# Antibody variants against bacterial ribosomal protein uL23

The target is bacterial large ribosomal subunit protein uL23: MKFAEDIIFAPVVSEKTYDLIETSNTYTFMVDPRANKTEIRLAVAGIFDVTVLNVNTANRKGKVKRTGNVVAKRKSSKRAYVTLAAGDSIDIFGV

The starting antibody Fv, numbered sequentially along each chain, is: VH: EVTLKESGPALVKPTQTLTLTCTFSGFSLSTGAEAVGWIRQPPGKALEWLANINSFDLKRYNPSLKNRLTISKDTSKNQVVLTMTNMDPVDTATYYCARMYGHVFAVWGQGTMVTVSS VL: DIQMTQSPSSLSASVGDRVTITCLASEDISDSLAWYQQKPGKAPKLLIYAADNLESGVPSRFSGSGSGTDYTLTISSLQPEDFATYYCQQALRTPLTFGGGTKVEIK

This is the structural model for those sequences.
């Protein structure tokens, strides 16, 4: 089992992610690309002590970075869209 | 390797305050979203969750015991402390601390038996 | 508060038997269920989390299933070291609550 510090990296804060909070009580996080929905659900529930109804994910490919003759790929990332039960919230500004 | 160990008195008189310390290694409550919880088990009976605390100092208590419990952490010592006031013979139990993942108790200490009697 | 009802409270079985233990939640817990094994005088050990995910180092003869309010722990071929008490626990929200336990004994 993966522990939460290895899974939930940071909240994603933008106009689009604020709209998701307002319209569907859905919070957006950067997460470990290898984490599955179950691990993400457990991590968010435990970190924030909230009831998680649903998790959707979207993968983000790492960009290729070239420095001279060396080619490096930036780490891939994954976004998680975590929907909470009515009445639950996460204070993404206070964390 | 993750380990946890409970320490405190084996015998407490009724009305006294119980203080238990969980000392752990292999993880830290100073970073990430780590959490430690306390669970008790009366002899021959089921498990009962008491309280938990995470790296962000978010605390939760069993509401049936809410006015009797206080949980805190000392991040520099890798310790979590549980205080339970007004002890009664019905509180006689083995007390465990455990590393939590979400609301799951992933790694448990060995437990410490606390007897409440006059 | 979410109540967990575990059945049976005890059972007797022989080595090699298939054993099934059930856990009923008072409301939908969305697969947020854990199973623990406890041997006499020892701390509980996590077997299964999120209804059907086997914890690292747990033998593959253990499996979890179910959804909604009804969950099951199965031991496909009981071994001598599996005689213990088993607990379910809902992990959806606080207060965190456990089933009453199922004692598995040698027949």
């Amino acid at each position: 089992m993966k522990f939460a510090e290895d899974i939930i990296f940071a909240p994603v804060v933008s106009e689009k992610t604020y709209d998701l909070i307002e319209t569907s009580n859905t919070y957006t996080f950067m997460v470990d690309p290898r984490a599955n929905k179950t691990e993400i659900r457990l991590a968010v529930a435990g970190i924030f002590d909230v009831t998680v109804l649903n998790v959707n994910t979207a993968n983000r490919k790492g960009k290729v970075k070239r420095t001279g003759n060396v080619v490096a790929k930036r780490k891939s990332s994954k976004r998680a869209y975590v929907t909470l039960a009515a009445g639950d919230s996460i204070d993404i500004f206070g964390v | 390797e993750v380990t946890l160990k409970e320490s405190g008195p084996a015998l407490v008189k009724p009305t006294q305050t119980l203080t238990l310390t969980c000392t752990f290694s292999g993880f830290s409550l100073s970073t990430g979203a780590e959490a430690v919880g306390w669970i008790r088990q009366p002899p021959g009976k089921a498990l009962e969750w008491l309280a938990n605390i995470n790296s962000f100092d978010l605390k939760r208590y069993n509401p049936s015991l809410k006015n009797r419990l206080t949980i805190s952490k000392d991040t520099s010592k890798n310790q979590v402390v549980l205080t339970m006031t007004n002890m009664d013979p019905v509180d006689t139990a083995t007390y465990y601390c455990a590393r939590m993942y979400g609301h799951v108790f992933a790694v448990w200490g060995q437990g410490t038996m606390v007897t409440v009697s006059s | 508060d979410i109540q967990m009802t575990q059945s049976p409270s005890s059972l007797s079985a022989s080595v090699g038997d298939r054993v099934t233990i059930t856990c009923l939640a008072s409301e939908d817990i969305s697969d947020s269920l854990a199973w623990y094994q406890q041997k006499p005088g020892k701390a509980p050990k996590l077997l299964i989390y999120a209804a059907d995910n086997l914890e690292s180092g747990v033998p593959s003869r253990f499996s979890g299933s179910g959804s909604g309010t009804d969950y099951t722990l199965t031991i496909s071929s009981l071994q001598p070291e599996d005689f213990a008490t088993y607990y379910c626990q809902q992990a959806l929200r606080t207060p965190l609550t456990f089933g009453g336990g199922t004692k598995v004994e040698i027949k």

All structures and binding outcomes here are computed predictions that only experiments could confirm.

## The light-chain edge and the target helix

In the first trial, light-chain Ser30Tyr is expected to enhance affinity greatly. The serine only grazes target Arg41, whereas the tyrosine packs against target Leu53. Covering that hydrophobic side chain with a ring probably outweighs the loss of a contact between heavy-chain Tyr101 and target Lys2. This variant becomes the reference, the design on which further substitutions are made and judged.

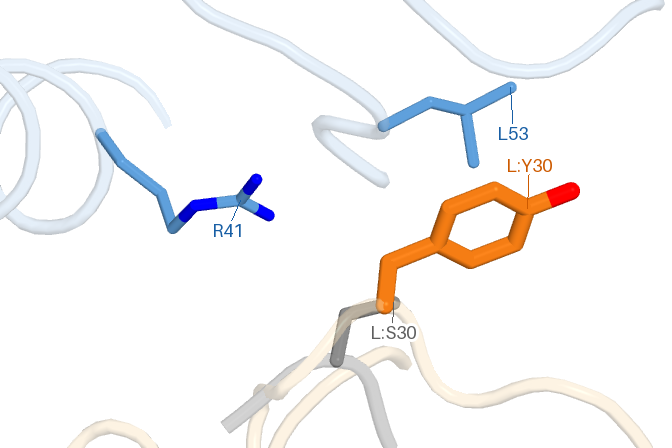
Light-chain Ser30Tyr is shown with the old side chain in gray, the new one in orange, and target Arg41 and Leu53 in blue. The close-ups each come from a single predicted structure, whose polar contacts are dashed; some don't hold up in repeat predictions, and the text doesn't count them.

Heavy-chain Ala33Phe is expected to reduce affinity sharply. The alanine rests against target Ile47, and with phenylalanine the complex can no longer be modelled reliably. A space that suits a methyl group may be too tight for a ring, and the alanine stays.

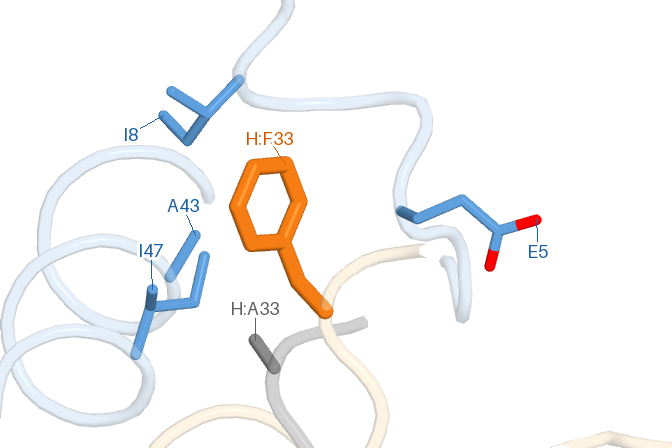
Heavy-chain Ala33Phe is shown with target Glu5, Ile8, Ala43 and Ile47.

Pairing heavy-chain His103Arg with light-chain Asn53Thr is expected to hurt badly. In the reference, the histidine hydrogen-bonds to target Asp49, while the asparagine only brushes target Thr38. Arginine might seem a natural partner for aspartate, but its length could spoil the fit. Without a dependable model or separate tests that remains a guess, and neither substitution is kept.

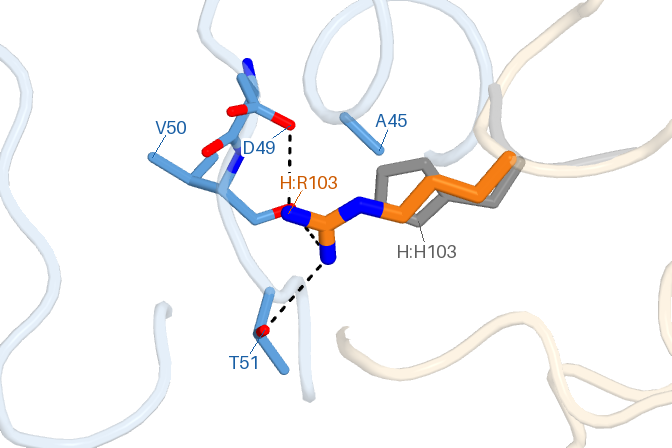
Heavy-chain His103Arg appears with target Ala45, Asp49, Val50 and Thr51.

## CDR-H2 and target residues 46 to 49

The variant combining heavy-chain Phe56Leu and Leu58Ile with light-chain Tyr30Glu and Ser32Met is expected to be a weaker binder. Heavy-chain Leu56 still meets target Ile47, Ile58 reaches target Asp49 as well as Phe48, and heavy-chain Asn52 gains a hydrogen bond to that aspartate. In the light chain, Met32 packs against target Arg41 and Glu30 makes a backbone hydrogen bond to it, but the tyrosine's contact with target Leu53 is gone. That loss plausibly outweighs the gains, and the set is dropped.

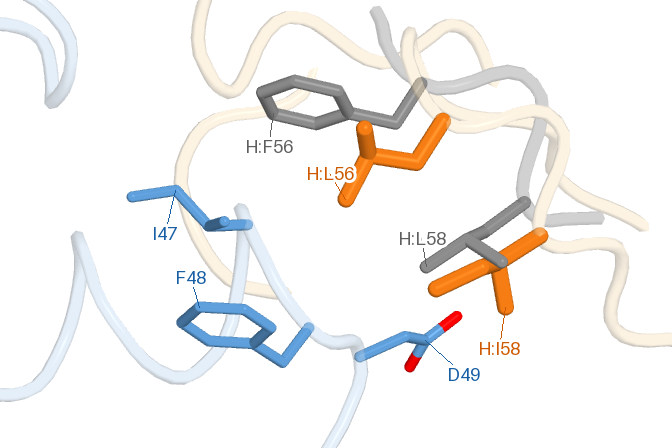
Heavy-chain Leu58Ile and Phe56Leu are drawn with target Ile47, Phe48 and Asp49.

On its own, heavy-chain Leu58Tyr is expected to reduce affinity. Tyrosine keeps the leucine's contact with target Phe48 and adds Asp49, while heavy-chain Ala33 picks up target Gly46. However, heavy-chain His103 loses its hydrogen bond to target Asp49, so the ring may disturb a polar arrangement worth more than the extra packing. Leucine is retained.

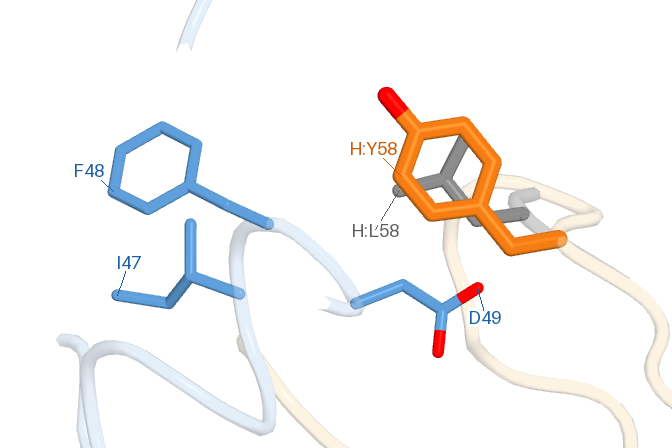
Heavy-chain Leu58Tyr is shown beside target Ile47, Phe48 and Asp49.

Heavy-chain Glu34Pro, Asn54Tyr and Val104Tyr, together with light-chain Leu92Lys, are expected to hurt severely. In the reference, heavy-chain Asn54 hydrogen-bonds to the backbone of target Gly46 and Ile47, heavy-chain Val104 lies against target Met1, and light-chain Leu92 against target Thr51. Removing the glutamate could ease repulsion from target Glu5, but the other replacements put all these contacts at risk. No convincing complex emerges to show which is responsible, and the reference stands.

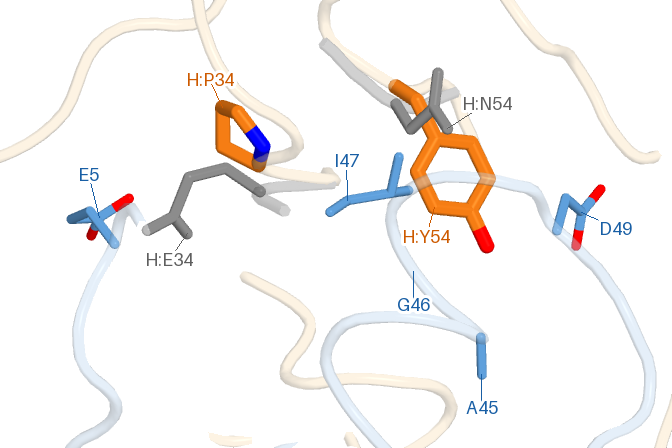
Heavy-chain Asn54Tyr and Glu34Pro are laid onto the reference pose, with target Glu5, Gly46 and Ile47 among the residues drawn.

With heavy-chain Gly32Glu, Asn54Phe and Arg60His plus light-chain Ser56Ala, the antibody is expected to be a much weaker binder. The glycine only skims target Glu5 and Asp6, as the serine does target Met1. The variant's placement is uncertain, but chemistry suggests several liabilities: glutamate approaches an acidic patch, phenylalanine cannot replace the asparagine's hydrogen bonds, and histidine is a poor substitute in the arginine's salt bridge to target Asp49. None is carried forward.

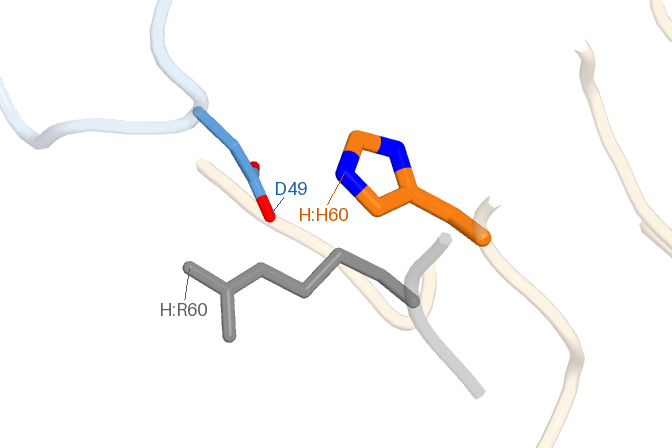
Heavy-chain Arg60His is drawn with target Asp49.

## CDR-H3 and the light chain along the helix

Together, heavy-chain Gly102Leu and His103Phe are expected to reduce affinity greatly. The glycine lightly touches target Leu42, Ala45 and Gly46, where there may be little room for a side chain, and phenylalanine cannot supply the histidine's hydrogen bond to target Asp49. The pair yields no trustworthy binding geometry and is set aside.

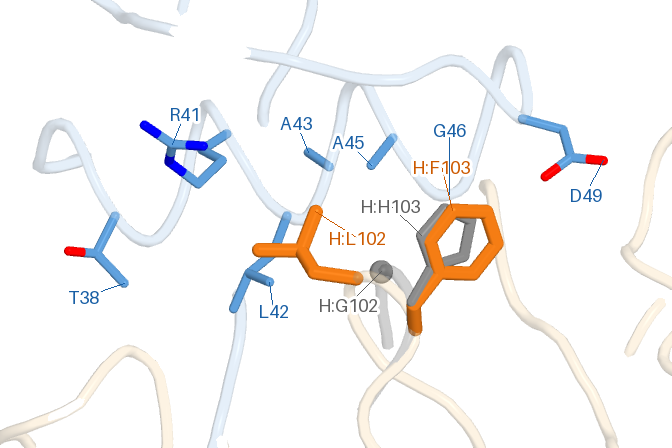
Heavy-chain Gly102Leu and His103Phe are overlaid on the reference pose near target Leu42, Ala45, Gly46 and Asp49.

Light-chain Ser32Asp with Leu92Thr is expected to hurt. Aspartate turns a glancing contact with target Arg41 into a salt bridge, and threonine keeps the leucine's contact with target Thr51, but light-chain Arg93 loses its own packing there. The new charge pair may not repay that loss and the cost of shedding water, so the reference is unchanged.

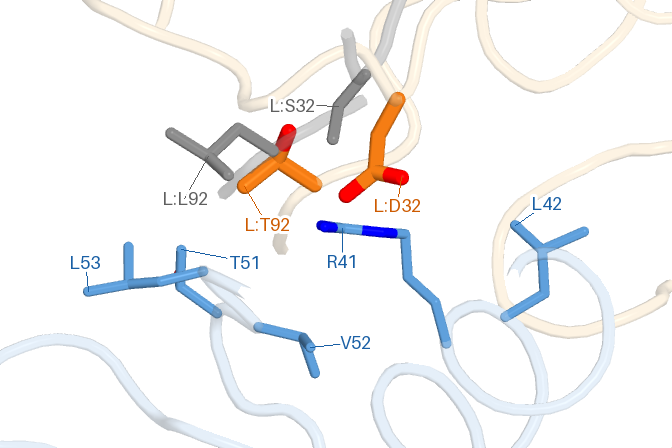
Light-chain Leu92Thr and Ser32Asp appear with target Arg41, Leu42, Thr51, Val52 and Leu53.

## The target's N-terminus and the surrounding contacts

The heavy-chain set Glu34Arg, Val36Tyr, Tyr101Ser and His103Asn is expected to give a far weaker binder. Arginine could in principle complement target Glu5, and the valine has no consistent target contact to lose. However, the set removes a ring that packs against target Met1, Phe3 and Leu42, and replaces the histidine bonded to target Asp49. With no reliable model, these effects cannot be separated, and the set is discarded.

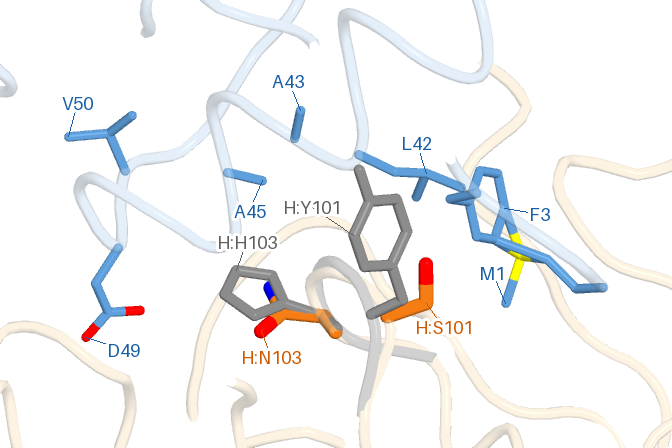
Heavy-chain Tyr101Ser and His103Asn are placed on the reference pose near target Met1, Phe3, Leu42 and Asp49.

Heavy-chain Thr31His is expected to leave affinity about the same. Threonine hardly reaches target Glu5, while histidine hydrogen-bonds to it. The new bond may simply replace one made with water, and the reference keeps threonine.

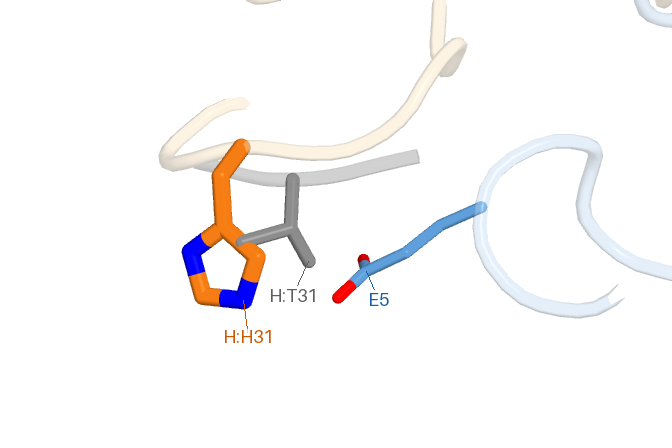
Heavy-chain Thr31His is shown with target Glu5.

Combining heavy-chain Arg60Tyr, Gly102Glu and His103Arg with light-chain Tyr30Ser is expected to reduce affinity steeply. This replaces both the salt-bridge and hydrogen-bond partners of target Asp49, adds a charged side chain beside the helix, and takes the ring away from target Leu53. Any of these could contribute. The binding mode is left unresolved, and nothing is kept.

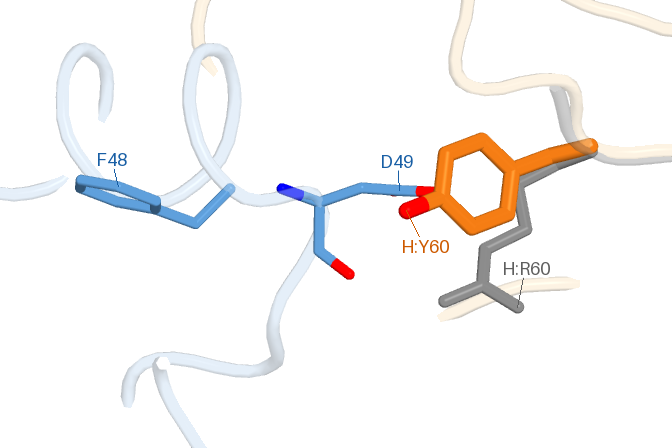
Heavy-chain Arg60Tyr is superimposed on the reference pose beside target Phe48 and Asp49.

Tested alone, heavy-chain Tyr101Ser is expected to hurt greatly. Tyrosine spans target Met1, Phe3 and Leu42, a hydrophobic surface formed by the N-terminus and the helix. Serine is probably too small and polar to cover it, and this substitution is enough to leave the complex without a credible model. Tyrosine stays.

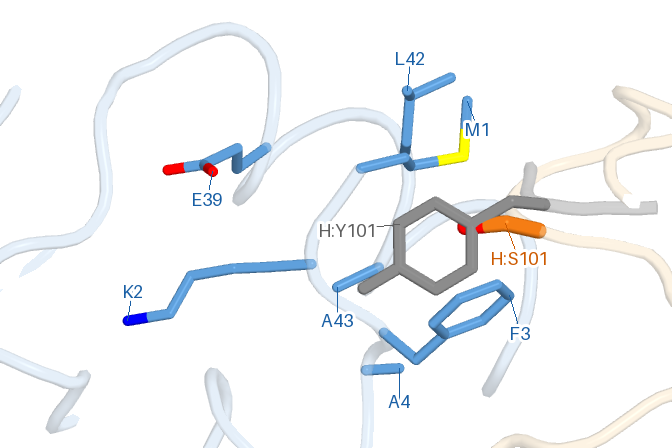
Heavy-chain Tyr101Ser is drawn with target residues including Met1, Lys2, Phe3 and Leu42.

## Around target Arg41, Phe48 and Glu5

Heavy-chain Arg99Asn with light-chain Ser32Met is expected to enhance affinity. Neither residue at heavy-chain position 99 holds a persistent target contact, but methionine packs against target Arg41, which serine scarcely reaches. Heavy-chain Leu58 also gains target Asp49, and heavy-chain Tyr101 regains target Lys2. Methionine can lie along an arginine's hydrocarbon stem, making it the likelier contributor, although it is not tested alone. Both substitutions enter the reference.

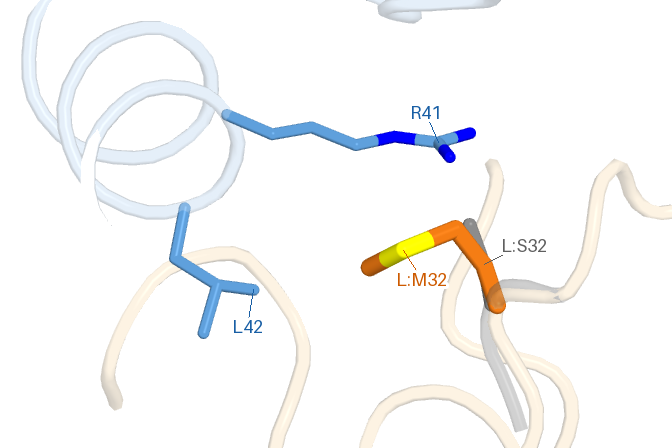
Light-chain Ser32Met appears with target Arg41 and Leu42.

Heavy-chain Leu58Gln is expected to make a weaker binder. Glutamine keeps the contact with target Asp49 but gives up Phe48, and heavy-chain Tyr101 loses target Lys2. A polar amide presumably suits the phenyl ring less well than leucine does, and it is not adopted.

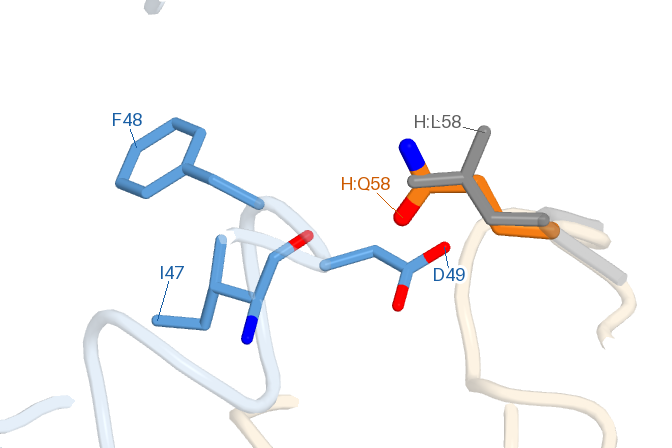
Heavy-chain Leu58Gln is shown with target Ile47, Phe48 and Asp49.

Introduced together, heavy-chain Glu34Asn, Phe56Lys, Leu58Ile and Asn99Arg are expected to help. Heavy-chain positions 34 and 99, which lack steady target contacts in the reference, now both engage target Glu5, the asparagine by a hydrogen bond and the arginine by a salt bridge. Removing the antibody's glutamate may make this region more hospitable to the target's. Lysine keeps the phenylalanine's contact with target Ile47 and adds Phe48, while isoleucine preserves the packing against target Phe48 and Asp49. The credit belongs to the whole set, which is carried forward.

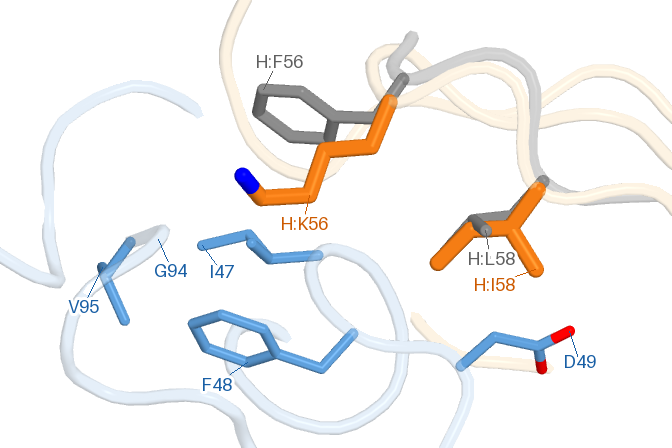
Heavy-chain Leu58Ile and Phe56Lys are drawn with target Ile47, Phe48, Asp49, Gly94 and Val95.

## The whole interface

This variant is the best of the series and is expected to be a much stronger binder than the start. It carries heavy-chain Glu34Asn, Phe56Lys and Leu58Ile and light-chain Ser30Tyr and Ser32Met, with heavy-chain Arg99 restored.

Its sequence is: VH: EVTLKESGPALVKPTQTLTLTCTFSGFSLSTGANAVGWIRQPPGKALEWLANINSKDIKRYNPSLKNRLTISKDTSKNQVVLTMTNMDPVDTATYYCARMYGHVFAVWGQGTMVTVSS VL: DIQMTQSPSSLSASVGDRVTITCLASEDIYDMLAWYQQKPGKAPKLLIYAADNLESGVPSRFSGSGSGTDYTLTISSLQPEDFATYYCQQALRTPLTFGGGTKVEIK

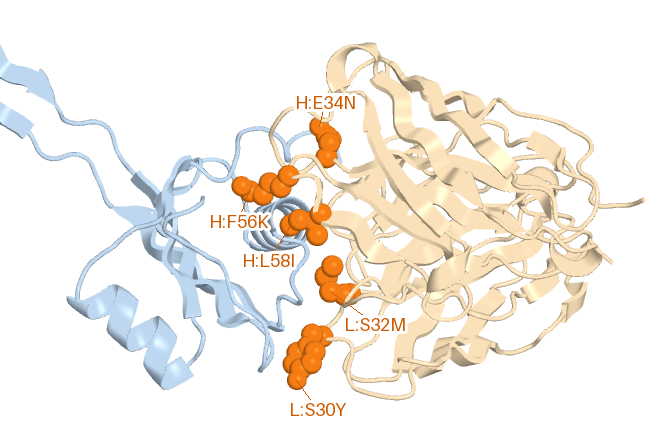
The whole final complex shows the target in pale blue, the antibody in pale orange, and side chains that differ from the start as orange spheres.

The predictions favor a binder that covers the target's nonpolar patches. The clearest cases are tyrosines at light-chain position 30, against target Leu53, and heavy-chain position 101, at the target's N-terminus. Heavy-chain position 58 suits leucine or isoleucine against target Phe48, and heavy-chain position 33 suits a small residue against target Ile47. Methionine at light-chain position 32, against target Arg41, has support only in combination.

Among polar contacts, the models favor keeping heavy-chain Asn54 on the backbone of target Gly46 and Ile47, and heavy-chain Arg60 and His103 on target Asp49. They also favor a neutral amide at heavy-chain position 34 alongside Arg99, facing target Glu5, and glycine at heavy-chain position 102 beside the helix. These preferences come from grouped substitutions and are less certain individually.

The predictions argue against adding bulk where the heavy chain lies close to the helix, shrinking either tyrosine, or putting glutamine or tyrosine at heavy-chain position 58. An added hydrogen bond or salt bridge does not by itself promise higher predicted affinity, especially when existing packing is lost along the way.